# Sequence variants of a minibinder against copper-containing nitrite reductase

The target is copper-containing nitrite reductase from Cytophagales.

Target sequence: MSKNSICLTLLILIFASCGQSKTSNENTLATIKDTKILQYAIEGKVLYENYCANCHQKDGTGLGKLIPPLNPSDYMLADIGRTARIIKHGQKGEIEVNGVKYDQVMPSNPRLTNMEIAQIMTYIYNIWGNKEGVIDANRVGDYLQEKSTAED

Starting binder sequence: MSKFLEEMAEKLERLVEESGINDEEFKREMDEIGDMMVKLYELVKKGGSPEEFEKEFEKFLEKLSKLFEKYPQVGPKLMKKVFELIDELKKLR

All structures and binding effects described here are computed predictions, and none has been measured.

## Candidate 1

The predicted effect of swapping P to D at position 50, judged against the starting design, is neutral. Neither side chain makes a lasting contact with the target from this site in binder helix 3. Binder P72 loses its contact with target V105 at no evident cost. The starting design remains the incumbent, the best design so far and the parent of the next candidate.

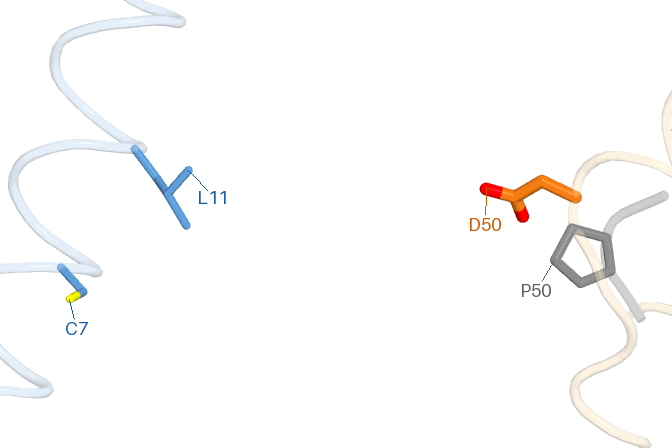
P to D at position 50 with target C7 and L11, showing the old side chain in gray, the new in orange and target residues in blue. These views use one predicted model apiece and draw its polar contacts as dashes; the text follows the consensus of the predictions, so the two can differ.

## Candidate 2

S to M at position 65 gives a binder predicted to be poorer than the incumbent. In binder helix 3, S65 hydrogen-bonds to target Q104, whereas the variant cannot be placed reliably. Losing the hydroxyl or adding bulk could be responsible.

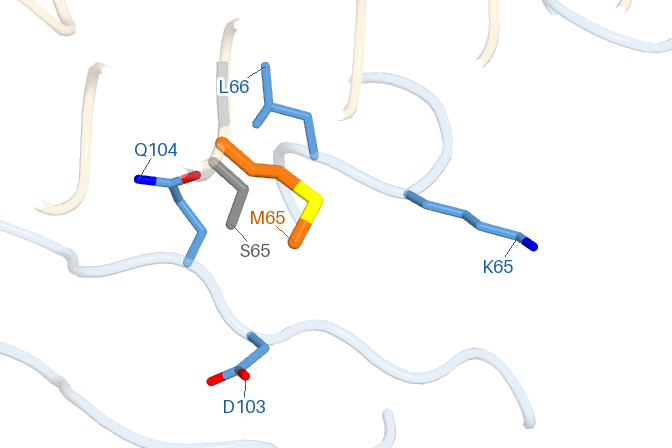
S to M at position 65, with target K65, L66, D103 and Q104.

## Candidate 3

Together, E to D at position 69 and F to W at position 83 make predicted binding weaker. In the incumbent, E69 in helix 3 touches target V105, and F83 in helix 4 rests against target C55, Q57 and L63. The variant has no dependable binding mode, and the effects of the shorter acid and larger ring cannot be separated.

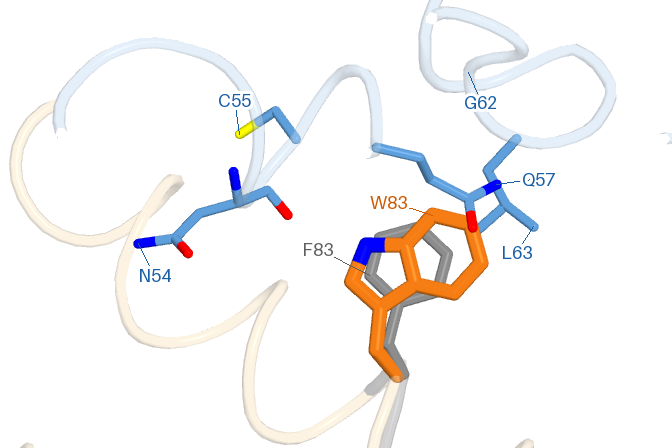
F to W at position 83, overlaid on the earlier pose, with target C55, Q57 and L63.

## Candidate 4

M to F at position 79 is expected to leave the binder about as potent at binding as the incumbent. From binder helix 4, M79 contacts target C55 and L66, and the ring additionally reaches target L63 and I67. As the pose shifts, binder F68 gains target P107, but binder P72, P76 and I86 lose target V105, P107 and L63, respectively. Gains and losses appear to cancel, and the swap is not kept.

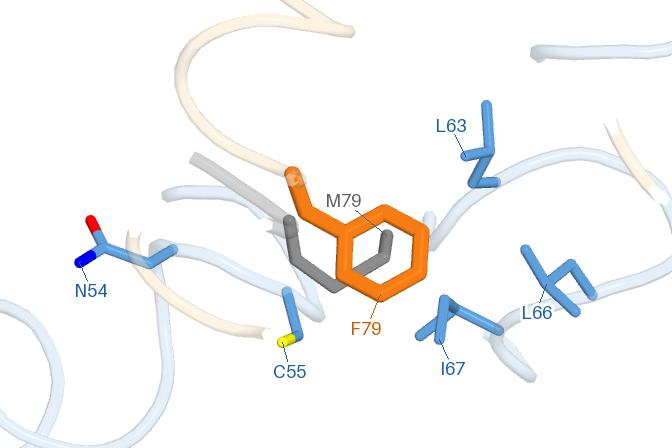
M to F at position 79, with target C55, L63, L66 and I67.

## Candidate 5

The computed effect of K to Q at position 46 on binding is neutral. Neither residue engages the target consistently from binder helix 2, which probably explains why the charge is dispensable. The incumbent stands.

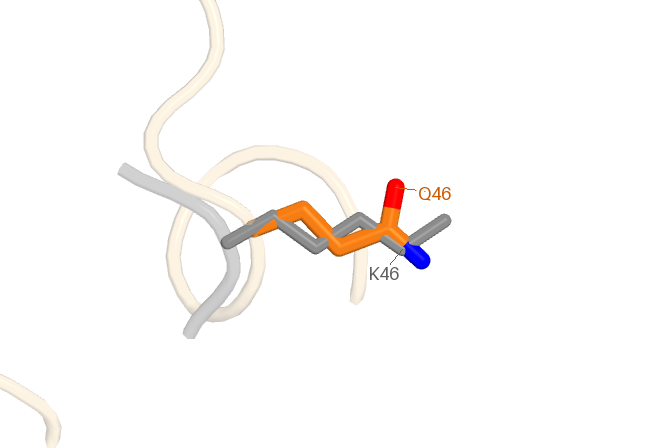
K to Q at position 46, with no target residue near enough to draw.

## Candidate 6

K to M at position 46 with F to E at position 83 yields a poorer binder in the prediction. Binder K46 has no stable target contact, while F83 lies against target C55, Q57 and L63. The variant's placement is uncertain. A charge on this partly nonpolar patch is the likelier cause, although neither swap is tested alone.

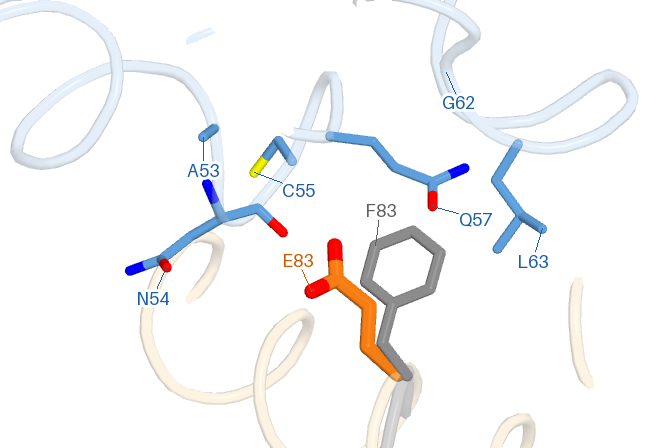
F to E at position 83, overlaid on the earlier pose, with target C55, Q57 and L63.

## Candidate 7

V to A at position 44 makes essentially no difference to modelled binding. This helix 2 site lacks a lasting target contact with either side chain. The contact between binder P72 and target V105 again disappears without apparent penalty, and the incumbent is retained.

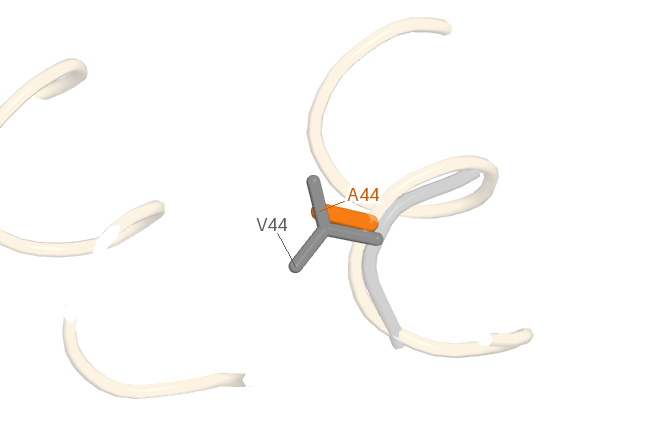
V to A at position 44, with the old binder overlaid on the new pose and no target residue within drawing range.

## Candidate 8

F to V at position 68 is predicted to render the binder less potent at binding the target. Binder F68, in helix 3, leans on target Q104, and no reliable complex emerges with valine. The short, branched side chain may fail to reach the target, and it also suits a helix less well.

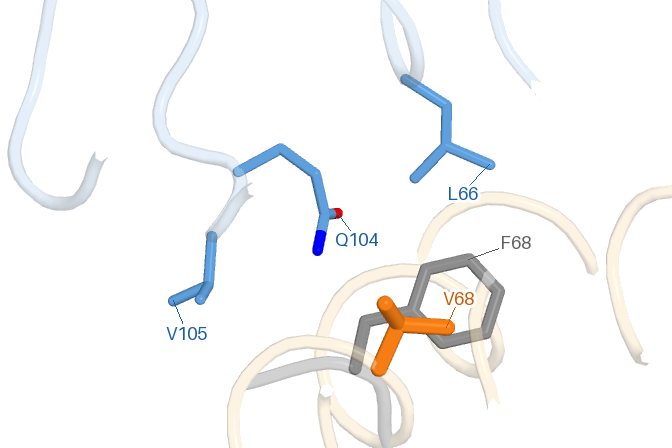
F to V at position 68, overlaid on the earlier pose, with target L66, Q104 and V105.

## Candidate 9

The effect of F to V at position 83 is a reduction in predicted binding. Without the ring that covers target C55, Q57 and L63, the binder has no well-defined placement. This single swap suggests that nonpolar character is insufficient here without reach or a broad face.

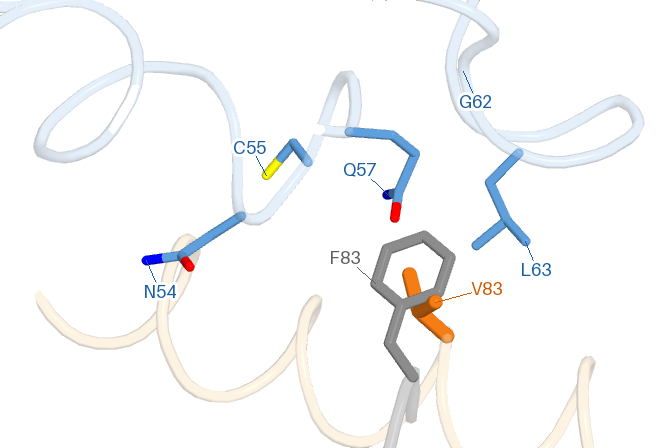
F to V at position 83, with target C55, Q57 and L63.

## Candidate 10

V to E at position 44 with R to L at position 93 is expected to give a poorer binder than the incumbent. Neither V44 in helix 2 nor the binder's terminal R93 holds a target contact, yet the variant cannot be positioned with confidence. The contacts do not explain this result.

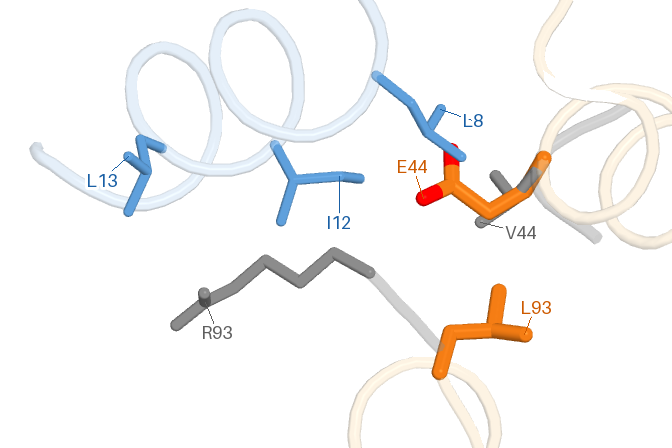
V to E at position 44 and R to L at position 93, overlaid on the earlier pose, with target L8, I12 and L13.

## Candidate 11

G to M at position 75 makes predicted binding much stronger. Binder G75, in helix 4, only grazes target C55, whereas methionine settles against both C55 and Q104. Its flexible, nonpolar side chain plausibly fills space that glycine leaves empty, and may also steady the helix. The pose shifts, parting binder P72 from target V105 and binder P76 from target P107. This candidate becomes the incumbent.

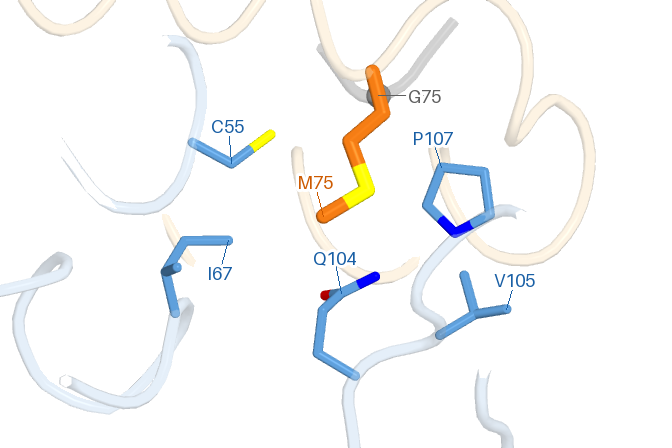
G to M at position 75, with target C55, Q104 and P107.

## Candidate 12

F to Q at position 83 is modelled as leaving the binder less potent at binding than the new incumbent. The ring's packing against target N54, C55, Q57 and L63 gives way to a hydrogen bond with Q57, and binder M79 loses target I67. The polar bond apparently cannot repay the lost packing.

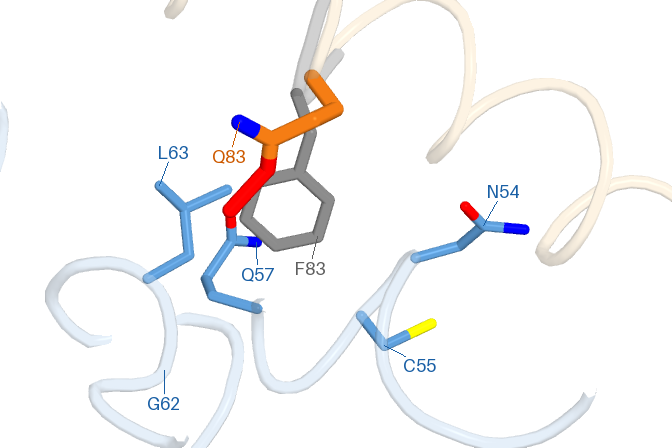
F to Q at position 83, with target N54, C55, Q57 and L63.

## Candidate 13

The joint effect of K to P at position 80 and F to Y at position 83 is an improvement in predicted binding. Binder P80 touches target N54, as the lysine does. Binder Y83 keeps ring contacts with target C55, Q57 and L63, no longer rests on N54, and adds a hydrogen bond to the C55 backbone. Nearby in helix 4, the backbone of binder P76 gains a hydrogen bond to target N54.

Adding polar bonds while preserving the ring may explain the gain, but neither swap can be credited alone. Both are carried forward.

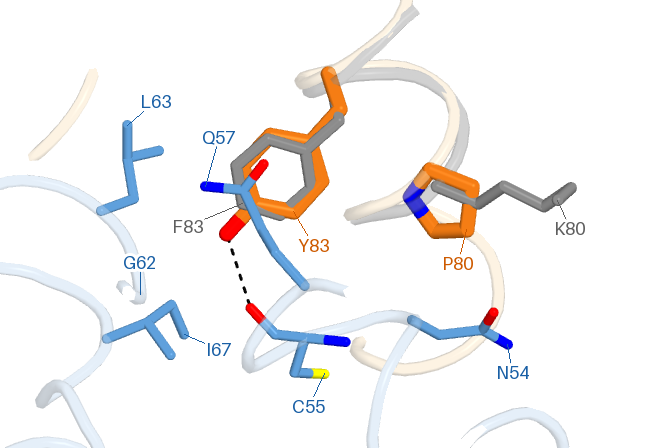
K to P at position 80 and F to Y at position 83, with target N54, C55, Q57 and L63.

## Candidate 14

L to F at position 85 gives a binder computed to be on par with the incumbent. Although the site belongs to helix 4, neither side chain meets the target consistently, so the ring seems to have nothing to add. Leucine stays.

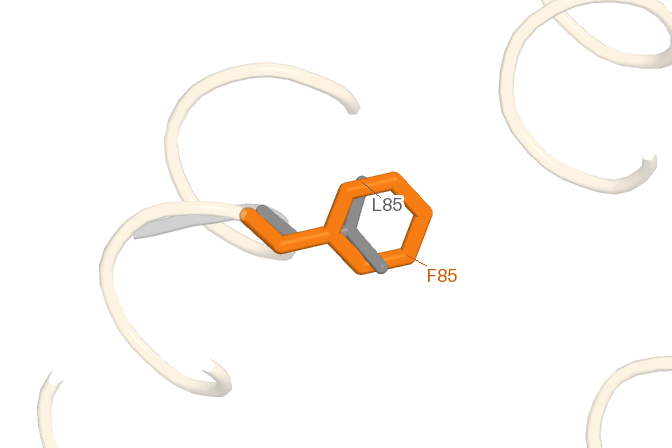
L to F at position 85, with the old binder overlaid on the new pose and no target residue close enough to show.

## Candidate 15

P to Y at position 72 makes modelled binding much weaker. Early in binder helix 4, P72 only brushes target V105 and P107, while tyrosine presses against both. The pose shifts, bringing binder P76 onto target C55 and P107 but pulling binder L61, L64 and M79 off target L66. Breaking up this nonpolar cluster probably outweighs the new contacts.

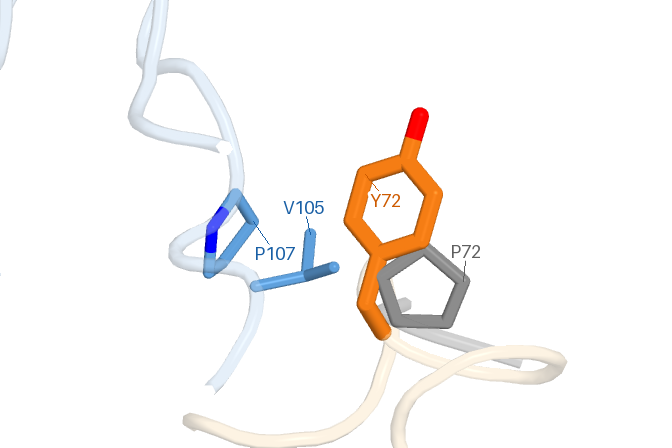
P to Y at position 72, with target V105 and P107.

## Candidate 16

Y to N at position 83 is expected to lower binding potency relative to the incumbent. Asparagine hydrogen-bonds to the backbone of target N54, but forfeits tyrosine's bond to target C55 and its packing against C55, Q57 and L63. In the shifted pose, binder P76 loses its bond to target N54, and binder M79 leaves target L66 and I67. An amide again seems a poor substitute for the ring.

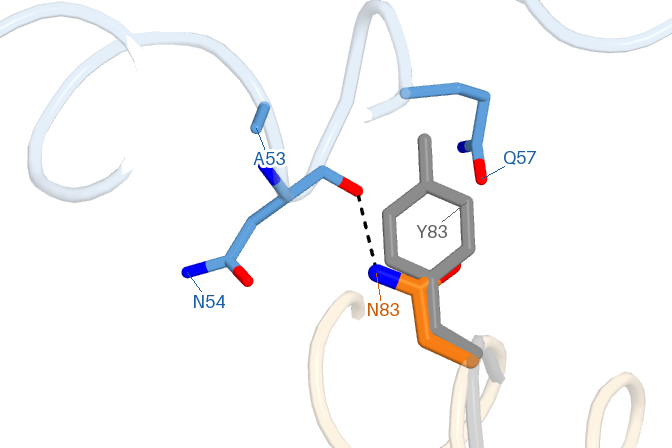
Y to N at position 83, with the old binder overlaid on the new pose, beside target A53, N54 and Q57.

## Candidate 17

The predicted effect of E to K at position 69, judged against the incumbent, is an improvement. Binder E69 scarcely reaches target V105. Lysine instead lies along target D103, forms a salt bridge with it and hydrogen-bonds to its backbone, while binder F68 gains contact with target L66. A long, positive side chain appears to complement this acidic loop residue. The swap joins the incumbent.

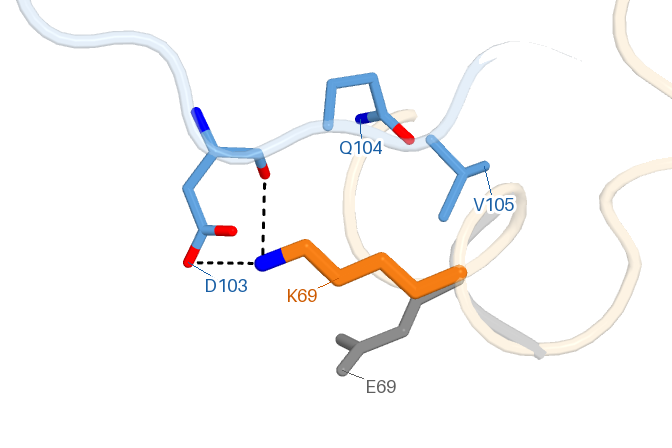
E to K at position 69, with the old binder overlaid on the new pose, beside target D103, Q104 and V105.

## Candidate 18

Y to K at position 83 with R to Q at position 93 produces a binder predicted to be far poorer than the incumbent. Binder K83 merely skims target Q57, giving up tyrosine's packing and its bond to target C55. The pose shifts, and binder P76 and M79 lose target N54 and I67, respectively. Position 93 makes no lasting contact before or after, so the missing ring is the more plausible cause, though it is not isolated.

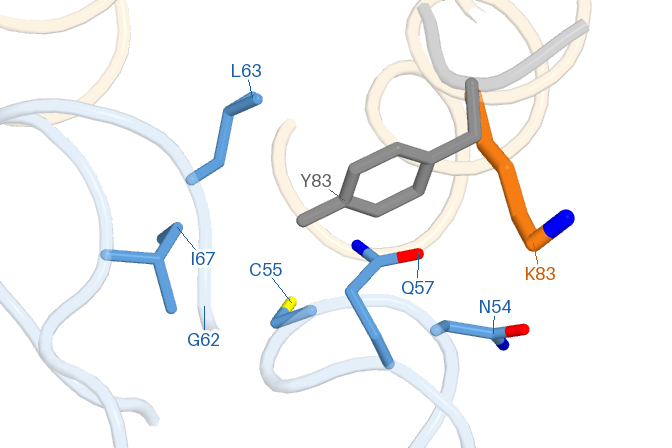
Y to K at position 83, with target N54, C55, Q57, L63 and I67.

## Best design and target preferences

The best design is candidate 17, predicted to bind far better than the start through a confidently modelled interface. It carries E to K at position 69, G to M at position 75, K to P at position 80 and F to Y at position 83.

Final binder sequence: MSKFLEEMAEKLERLVEESGINDEEFKREMDEIGDMMVKLYELVKKGGSPEEFEKEFEKFLEKLSKLFKKYPQVMPKLMPKVYELIDELKKLR

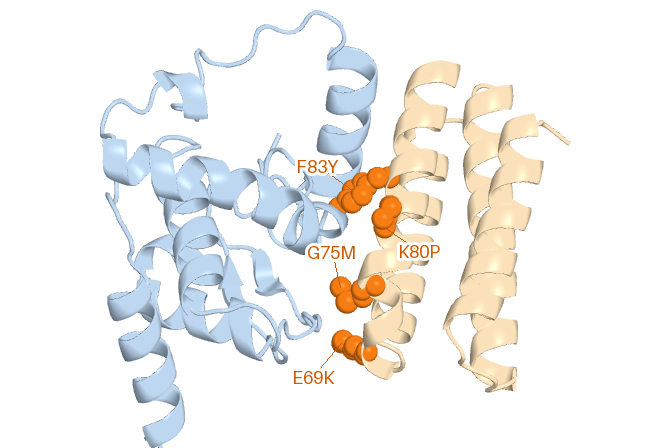
The whole final complex, with the target in pale blue, the binder in pale orange and side chains that differ from the start as orange spheres.

The predictions favor a nonpolar core on binder helices 3 and 4. Methionine at position 75 reaches target C55, Q104 and P107 and is strongly preferred to glycine. Binder L61, L64, F68 and M79 gather around target L66, with phenylalanine tolerated at position 79. Binder F53 and F57 also meet target L11, but are never varied.

Around this core, they favor polar groups with specific partners: serine at position 65 for target Q104, and lysine at position 69 for target D103. Position 83 does best with a single aromatic ring against target C55, Q57 and L63, particularly tyrosine accompanied by proline at position 80.

The predictions disfavor valine or amides at position 83, and candidates with tryptophan or a charge there also fare worse, although each carries a second swap. They also argue against methionine at position 65, valine at position 68, and tyrosine at position 72, whose added contacts come at the expense of the packing around target L66.